Q: The target is 4a-hydroxytetrahydrobiopterin dehydratase from Methanomicrobiales: MECTPDQEGLAPLTRREIADLKSQVPDWRIEEGRLIRRFETAHFMDSIALVTEIARIAKEQEHYPDIRITEYRHVDVIWYSYRYGGITQNDLIMAAKVSAFAQSRSL

The starting binder is a nanobody, numbered sequentially along its chain: QVQLVETGGGLVQAGGSLRLSCATSGFTFSKNLLGWYRQAPGKERELVASILTSRSTTYADSVKGRFTISRDNAKNTISLEMNSLKPDDTAVYYCNIGTLAGAPPDNWGQGTQVTVSS

Predicted structure:
Amino acid sequence: MECTPDQEGLAPLTRREIADLKSQVPDWRIEEGRLIRRFETAHFMDSIALVTEIARIAKEQEHYPDIRITEYRHVDVIWYSYRYGGITQNDLIMAAKVSAFAQSRSL
Amino acid sequence: QVQLVETGGGLVQAGGSLRLSCATSGFTFSKNLLGWYRQAPGKERELVASILTSRSTTYADSVKGRFTISRDNAKNTISLEMNSLKPDDTAVYYCNIGTLAGAPPDNWGQGTQVTVSS
Repeated sequence: MECTPDQEGLAPLTRREIADLKSQVPDWRIEEGRLIRRFETAHFMDSIALVTEIARIAKEQEHYPDIRITEYRHVDVIWYSYRYGGITQNDLIMAAKVSAFAQSRSL
Repeated sequence: QVQLVETGGGLVQAGGSLRLSCATSGFTFSKNLLGWYRQAPGKERELVASILTSRSTTYADSVKGRFTISRDNAKNTISLEMNSLKPDDTAVYYCNIGTLAGAPPDNWGQGTQVTVSS
């Protein structure tokens, strides 16, 4: 699926809808109403390379995550739609695209 | 086993309307996104509309404003309401389980023919 522009039919998913669809993104967890996955890398430059690839995916879809690098090797990728105040379909789409990328790289 | 049965196709004049229906079984309906696809003669199958929730839908640019996808979780069905039909909408229409990031699985039904005459 492709992301939908912010003005077209977007709404926060309900807790039930997220729970039902969570099986589509099993490596992602819900924390404080956000869809989060932590990646572990070997070196700081690997963390930067991972962020760069995720940024390319995000730019293609024009929907962007919060990203944190901590302790040089922990990369948190966080999906949340600030305009709508919740997790939307675009957040799930992006989480799935990042998962497909990670799977192709054996991450 | 996943089963998808498309109905509601037919012959209609340009500007007319049709409503397609897809009966589903063999998977947990509420846990899957679903989509309508179409294949015109000599062309590749294309996504027409997809639905993640009753309010979370997407449409191909060629059908925006004319087509409406909906789902009924109680009946395990999805529908495609097609208005202002054009000859270019002539195709076999299929429903399938959608994927968020990949290609749909290879479990296509027979589809339903839509023919729009000018």

What does the site look like?

A: It combines the target's N-terminal loop, including Met1 and Glu8, with helical stretches from Glu17 to Gln24 and Gln89 to Ala100. The structures are model-generated, and all effects on binding are computed from them rather than measured. Each variant is compared with the template, the best design so far, and its substitutions are kept only if it takes over that role.

Q: What does p.Ser50Arg do in the binder's CDR2?

A: It is predicted to weaken binding. Ser50 only grazes the target's Met1, and with arginine there is no reliable pose. A long, charged side chain may not fit here.

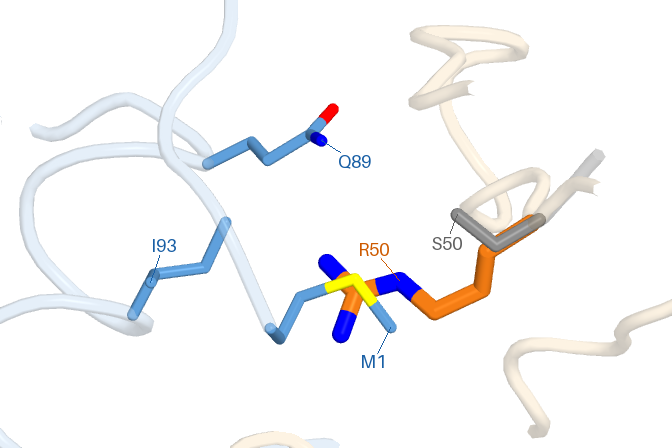
The binder's p.Ser50Arg near Met1, Gln89 and Ile93, with the old side chain gray, the new one orange and target residues blue. In every panel, a dashed line is a polar contact in that particular model; the discussion ignores those that don't recur across predictions.

Q: And p.Thr57Ile, in the same loop?

A: The modelled interface improves greatly, making this the template. Neither side chain touches the target steadily, but binder Leu52 now packs against target Glu17, while binder Thr53 and Thr58 gain hydrogen bonds to target Glu17 and Gln89, respectively. The effect seems indirect, perhaps through how CDR2 sits.

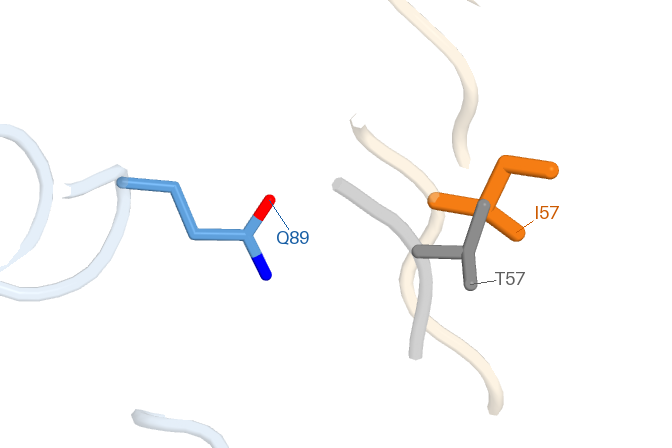
Close-up of p.Thr57Ile with target Gln89.

Q: What about p.Ser50Trp/p.Thr99Ile, in CDR2 and CDR3?

A: The pair is predicted to destabilize the complex severely. Both original residues skim target Met1, Thr99 also brushes target Gln24, and the variant has no dependable placement. Crowding at position 50 would fit the arginine result, but either substitution could be responsible.

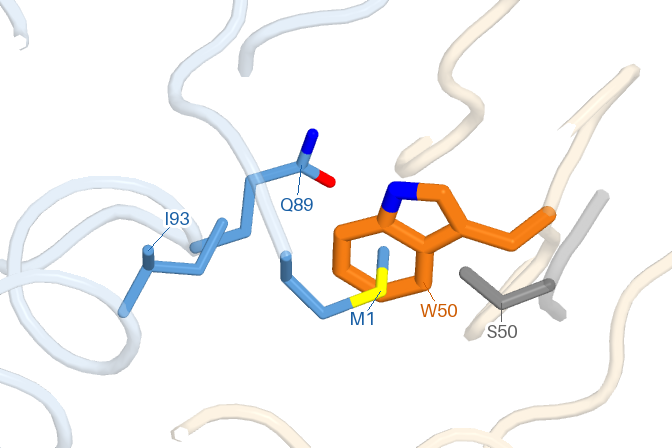
Close-up of p.Ser50Trp with target Met1, Gln89 and Ile93.

Q: How does p.Arg55Gln fare in CDR2?

A: Predicted binding weakens sharply. Arg55 forms a salt bridge with target Glu17. Glutamine is polar but neutral, and losing that charge pairing may be why the pose becomes uncertain.

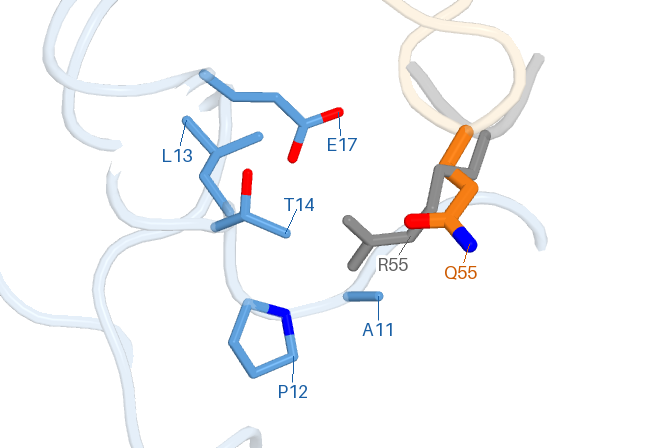
The p.Arg55Gln variant laid onto the earlier pose, near target Thr14 and Glu17.

Q: What happens in CDR1 with p.Lys31Arg/p.Leu33Asn?

A: The modelled interface deteriorates badly. Lys31 hardly reaches target Asp20, whereas Leu33 rests against target Leu21, and no clear pose survives their replacement. A polar asparagine beside that leucine is the likelier problem, though the effects are not separated.

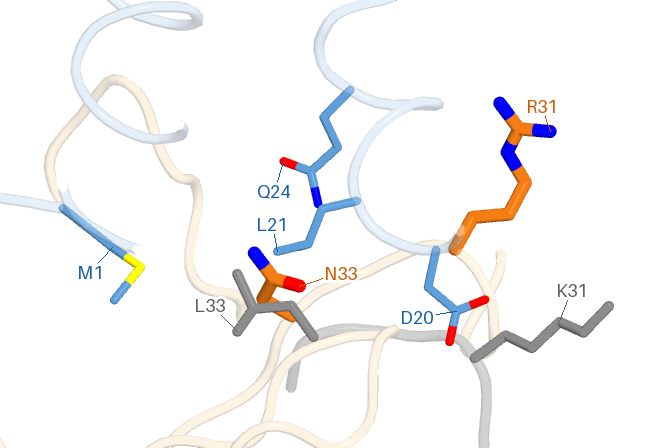
Close-up of p.Lys31Arg/p.Leu33Asn with target Asp20, Leu21 and Gln24.

Q: What about p.Leu100Met in CDR3?

A: It is predicted to weaken binding greatly. Binder Leu100 nestles among the target's Leu21, Gln24, Leu92, Ile93 and Ala96, with backbone hydrogen bonds to Met1 and Gln24. Methionine is also hydrophobic yet yields no convincing pose, suggesting that leucine's branched shape matters.

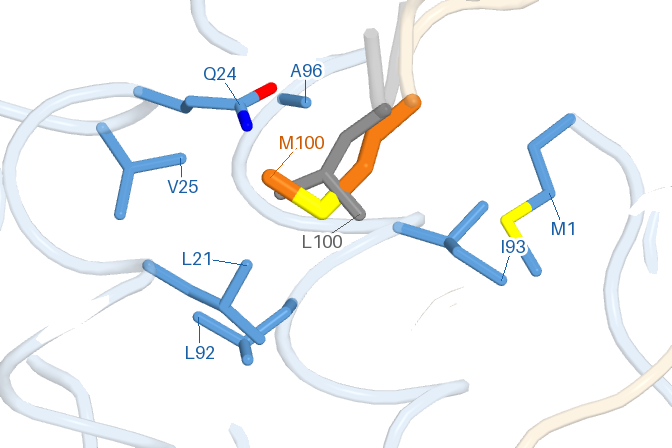
Close-up of p.Leu100Met with target Leu21, Gln24, Leu92, Ile93 and Ala96.

Q: And p.Leu33Trp/p.Gly98His, in CDR1 and CDR3?

A: A large destabilization of the complex is predicted. The template has Leu33 against target Leu21 and a backbone hydrogen bond from Gly98 to target Gln24, while the variant has no settled pose. Either added ring could crowd the helix.

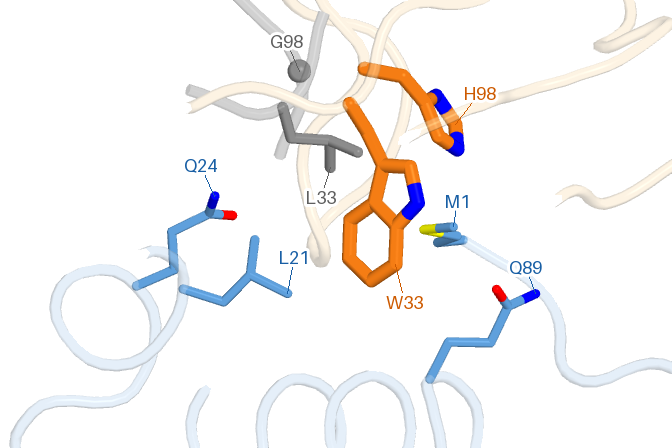
Close-up of p.Leu33Trp/p.Gly98His with target Met1, Leu21 and Gln24.

Q: How does p.Leu52Gln/p.Leu100Phe compare?

A: Here the modelled interface deteriorates steeply, leaving the binder's position uncertain. Leu52 lies against target Glu17 and Leu21, and Leu100 sits between the target helices. Glutamine adds polarity and phenylalanine adds bulk, but this pair cannot show what each costs.

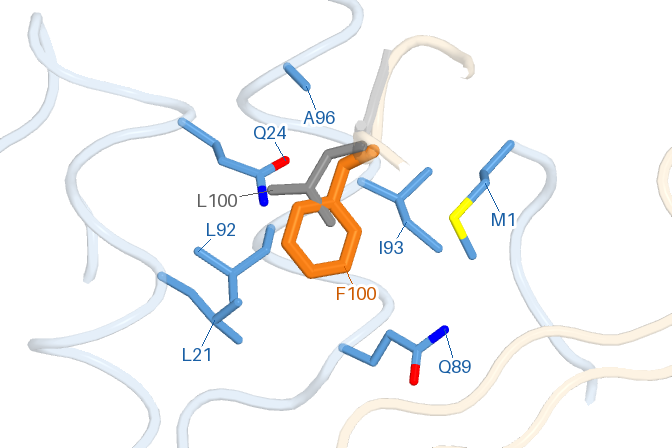
Close-up of p.Leu100Phe with target Leu21, Leu92, Ile93 and Ala96.

Q: What does p.Leu100Asp do?

A: It is predicted to destabilize the complex strongly, with no credible pose. Aspartate is branched like leucine, but would probably bury a charge beside the target's nonpolar Leu21, Leu92 and Ala96.

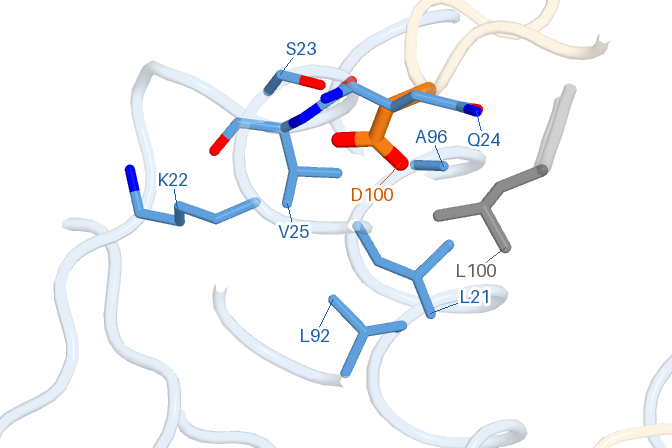
The p.Leu100Asp variant laid onto the earlier pose, near target Leu21, Gln24, Leu92 and Ala96.

Q: And p.Thr99Pro, next door?

A: Binding is predicted to weaken markedly, and the pose is poorly defined. Thr99 has only glancing contact with target Met1 and Gln24. Proline restricts the backbone, however, so it may disturb the hydrogen bonds made by binder Gly98 and Leu100.

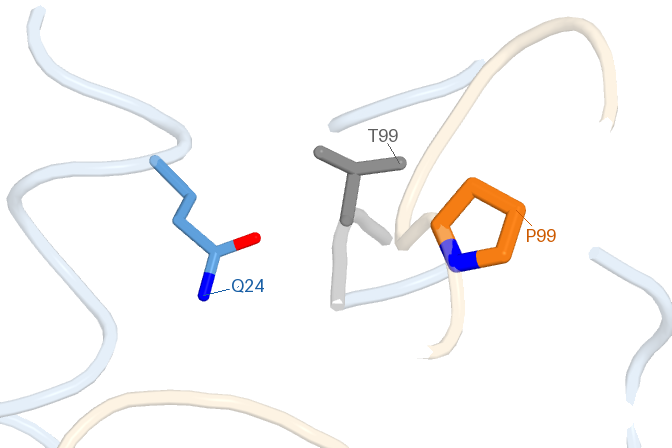
Close-up of p.Thr99Pro with target Gln24.

Q: What about p.Leu100Phe alone?

A: The modelled interface again deteriorates greatly, with no reliable pose. This substitution is therefore enough to account for the earlier pair's result. The recess by target Leu92, Ile93 and Ala96 seems to suit leucine better than a rigid ring.

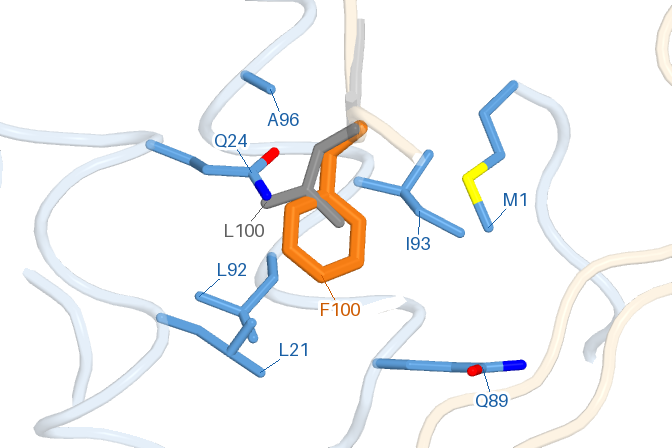
Close-up of p.Leu100Phe alone with target Leu92, Ile93 and Ala96.

Q: How does p.Leu52Arg fare?

A: It is predicted to weaken binding severely. Leu52 covers target Glu17 and Leu21. Arginine could in principle pair with the glutamate, but no stable placement emerges, so nonpolar coverage probably matters more here.

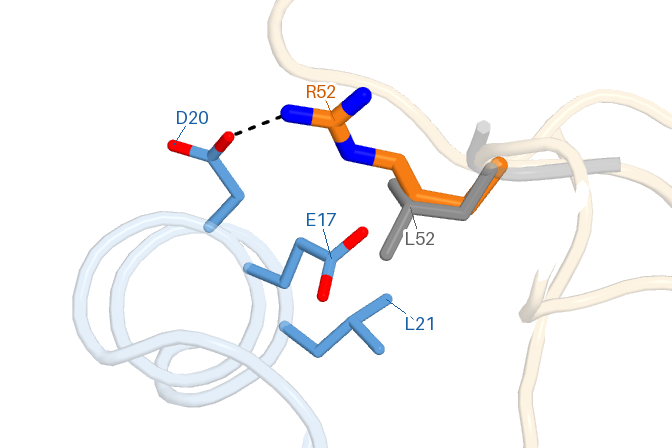
Close-up of p.Leu52Arg with target Glu17, Asp20 and Leu21.

Q: And p.Leu33Ala?

A: The complex is predicted to be strongly destabilized, its pose left in doubt. Alanine is probably too short to reach target Leu21 as Leu33 does, so being nonpolar appears insufficient.

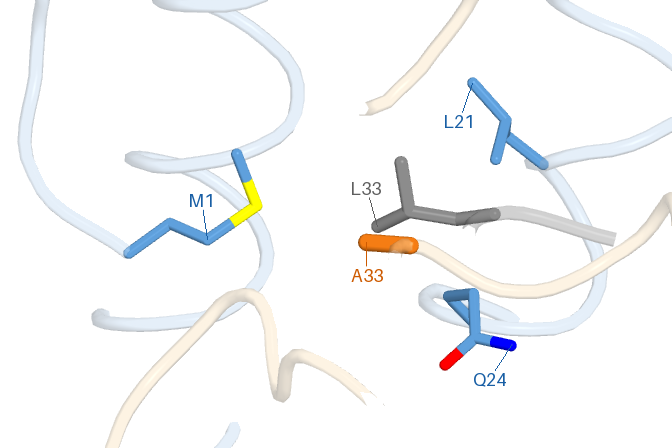
Close-up of p.Leu33Ala with target Met1, Leu21 and Gln24.

Q: What does p.Arg55Gly do?

A: It brings a large deterioration of the modelled interface. Glycine cannot form the salt bridge to target Glu17 and, like glutamine, gives no dependable pose. The missing positive charge is a plausible common cause.

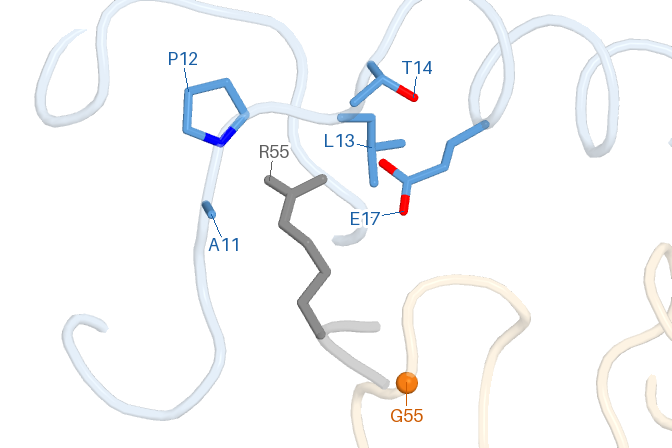
Close-up of p.Arg55Gly with target Thr14 and Glu17.

Q: What about p.Ser56Phe in CDR2?

A: It is predicted to strengthen binding greatly and becomes the template, retaining Ile57. Serine's hydrogen bond to target Glu17 gives way to a ring lying against target Met1, Leu13, Leu21, Gln89 and Ile93. Covering this mostly hydrophobic patch probably outweighs the lost bond.

Other contacts shift too. Binder Leu47 meets target Met1, binder Arg55 packs against target Glu17, and the binder's hydrogen bond to Gln89 passes from Thr58 to the Ile57 backbone. Binder Leu100 loses its Met1 hydrogen bond and its Leu21 contact.

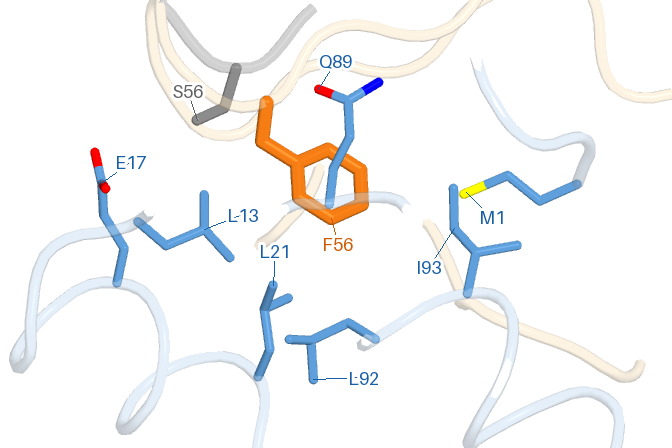
Close-up of p.Ser56Phe with target Met1, Leu13, Glu17, Leu21, Gln89 and Ile93.

Q: And p.Pro104Ile in CDR3?

A: Predicted binding weakens dramatically. Neither residue makes lasting contact with the target, so the contacts offer no explanation. Proline may help hold the loop's shape.

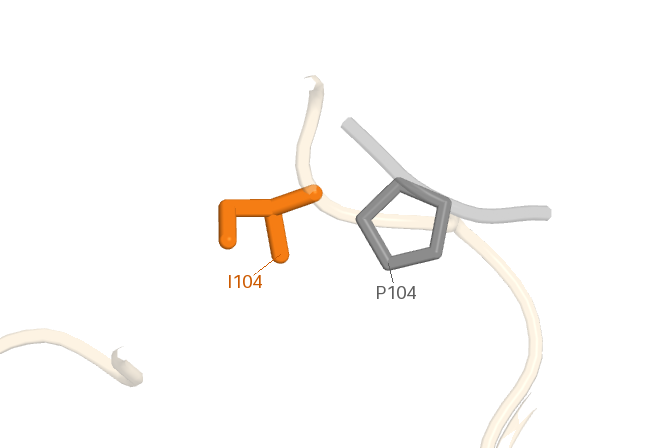
Close-up of p.Pro104Ile, with the old binder laid onto the new pose and no target residue near enough to draw.

Q: How does p.Leu33Ile/p.Leu52Phe compare?

A: The pair is predicted to stabilize the complex, and both substitutions join the template. Ile33 keeps target Leu21 and adds Met1, while Phe52 keeps target Glu17 and Leu21 and adds Asp20. Binder Leu100 regains its backbone bond to Met1 and packs against Ile93, and binder Ala101 gains contact with target Lys97. Broader coverage by hydrophobic side chains may explain the gain, but neither substitution can be credited alone.

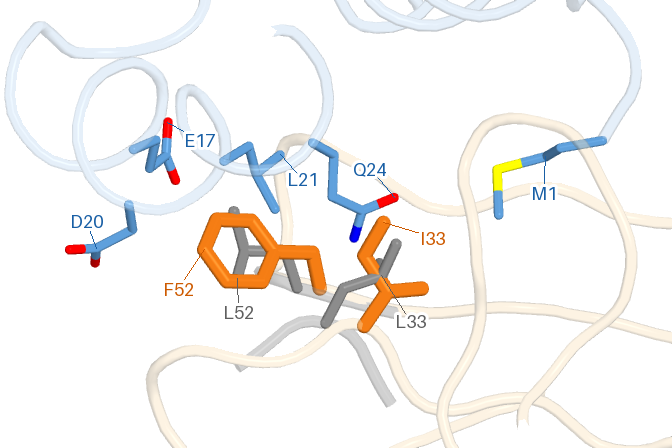
Close-up of p.Leu33Ile/p.Leu52Phe with target Met1, Glu17, Asp20 and Leu21.

Q: What does p.Ala101Gly do in CDR3?

A: The modelled interface is rated about the same, so the template keeps alanine. Ala101 rests on target Ala96 and Lys97, whereas glycine only brushes Ala96. Binder Leu100 also loses its Met1 hydrogen bond and its packing with Ile93 and Ala96. These losses do not explain why the outcome holds level.

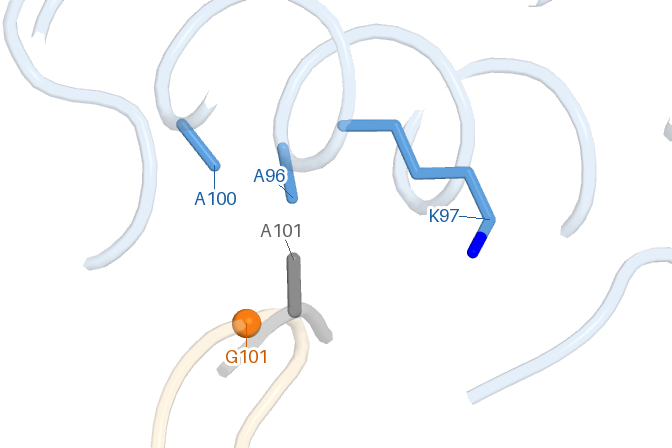
Close-up of p.Ala101Gly with target Ala96, Lys97 and Ala100.

Q: Which design is best overall?

A: The one carrying p.Leu33Ile/p.Leu52Phe/p.Ser56Phe/p.Thr57Ile, which has a confidently modelled interface and is predicted to bind far better than the starting nanobody: QVQLVETGGGLVQAGGSLRLSCATSGFTFSKNILGWYRQAPGKERELVASIFTSRFITYADSVKGRFTISRDNAKNTISLEMNSLKPDDTAVYYCNIGTLAGAPPDNWGQGTQVTVSS

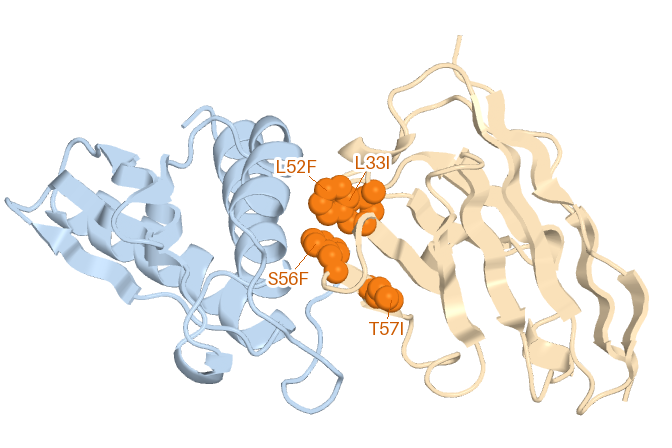
The whole final complex, with the target pale blue, the binder pale orange and side chains that differ from the start as orange spheres.

Q: What does this target want from a binder?

A: The predictions favor hydrophobic coverage around the target's Met1, Leu21 and Ile93. On the binder, that means phenylalanine at 56, leucine at 100, and a mid-sized aliphatic residue at 33 with a hydrophobic one at 52, best as Ile33 with Phe52. Isoleucine at 57 seems to help indirectly. They also favor keeping Arg55 paired with target Glu17. Binder Lys64 forms a salt bridge with target Glu8, though no variant tests its importance.

The predictions argue against bulk at binder position 50, arginine at 52, shortening 33, removing the charge at 55, and replacing Leu100, even with methionine. In CDR3, they disfavor adding proline at 99 or exchanging Pro104 for isoleucine, while position 101 tolerates either alanine or glycine.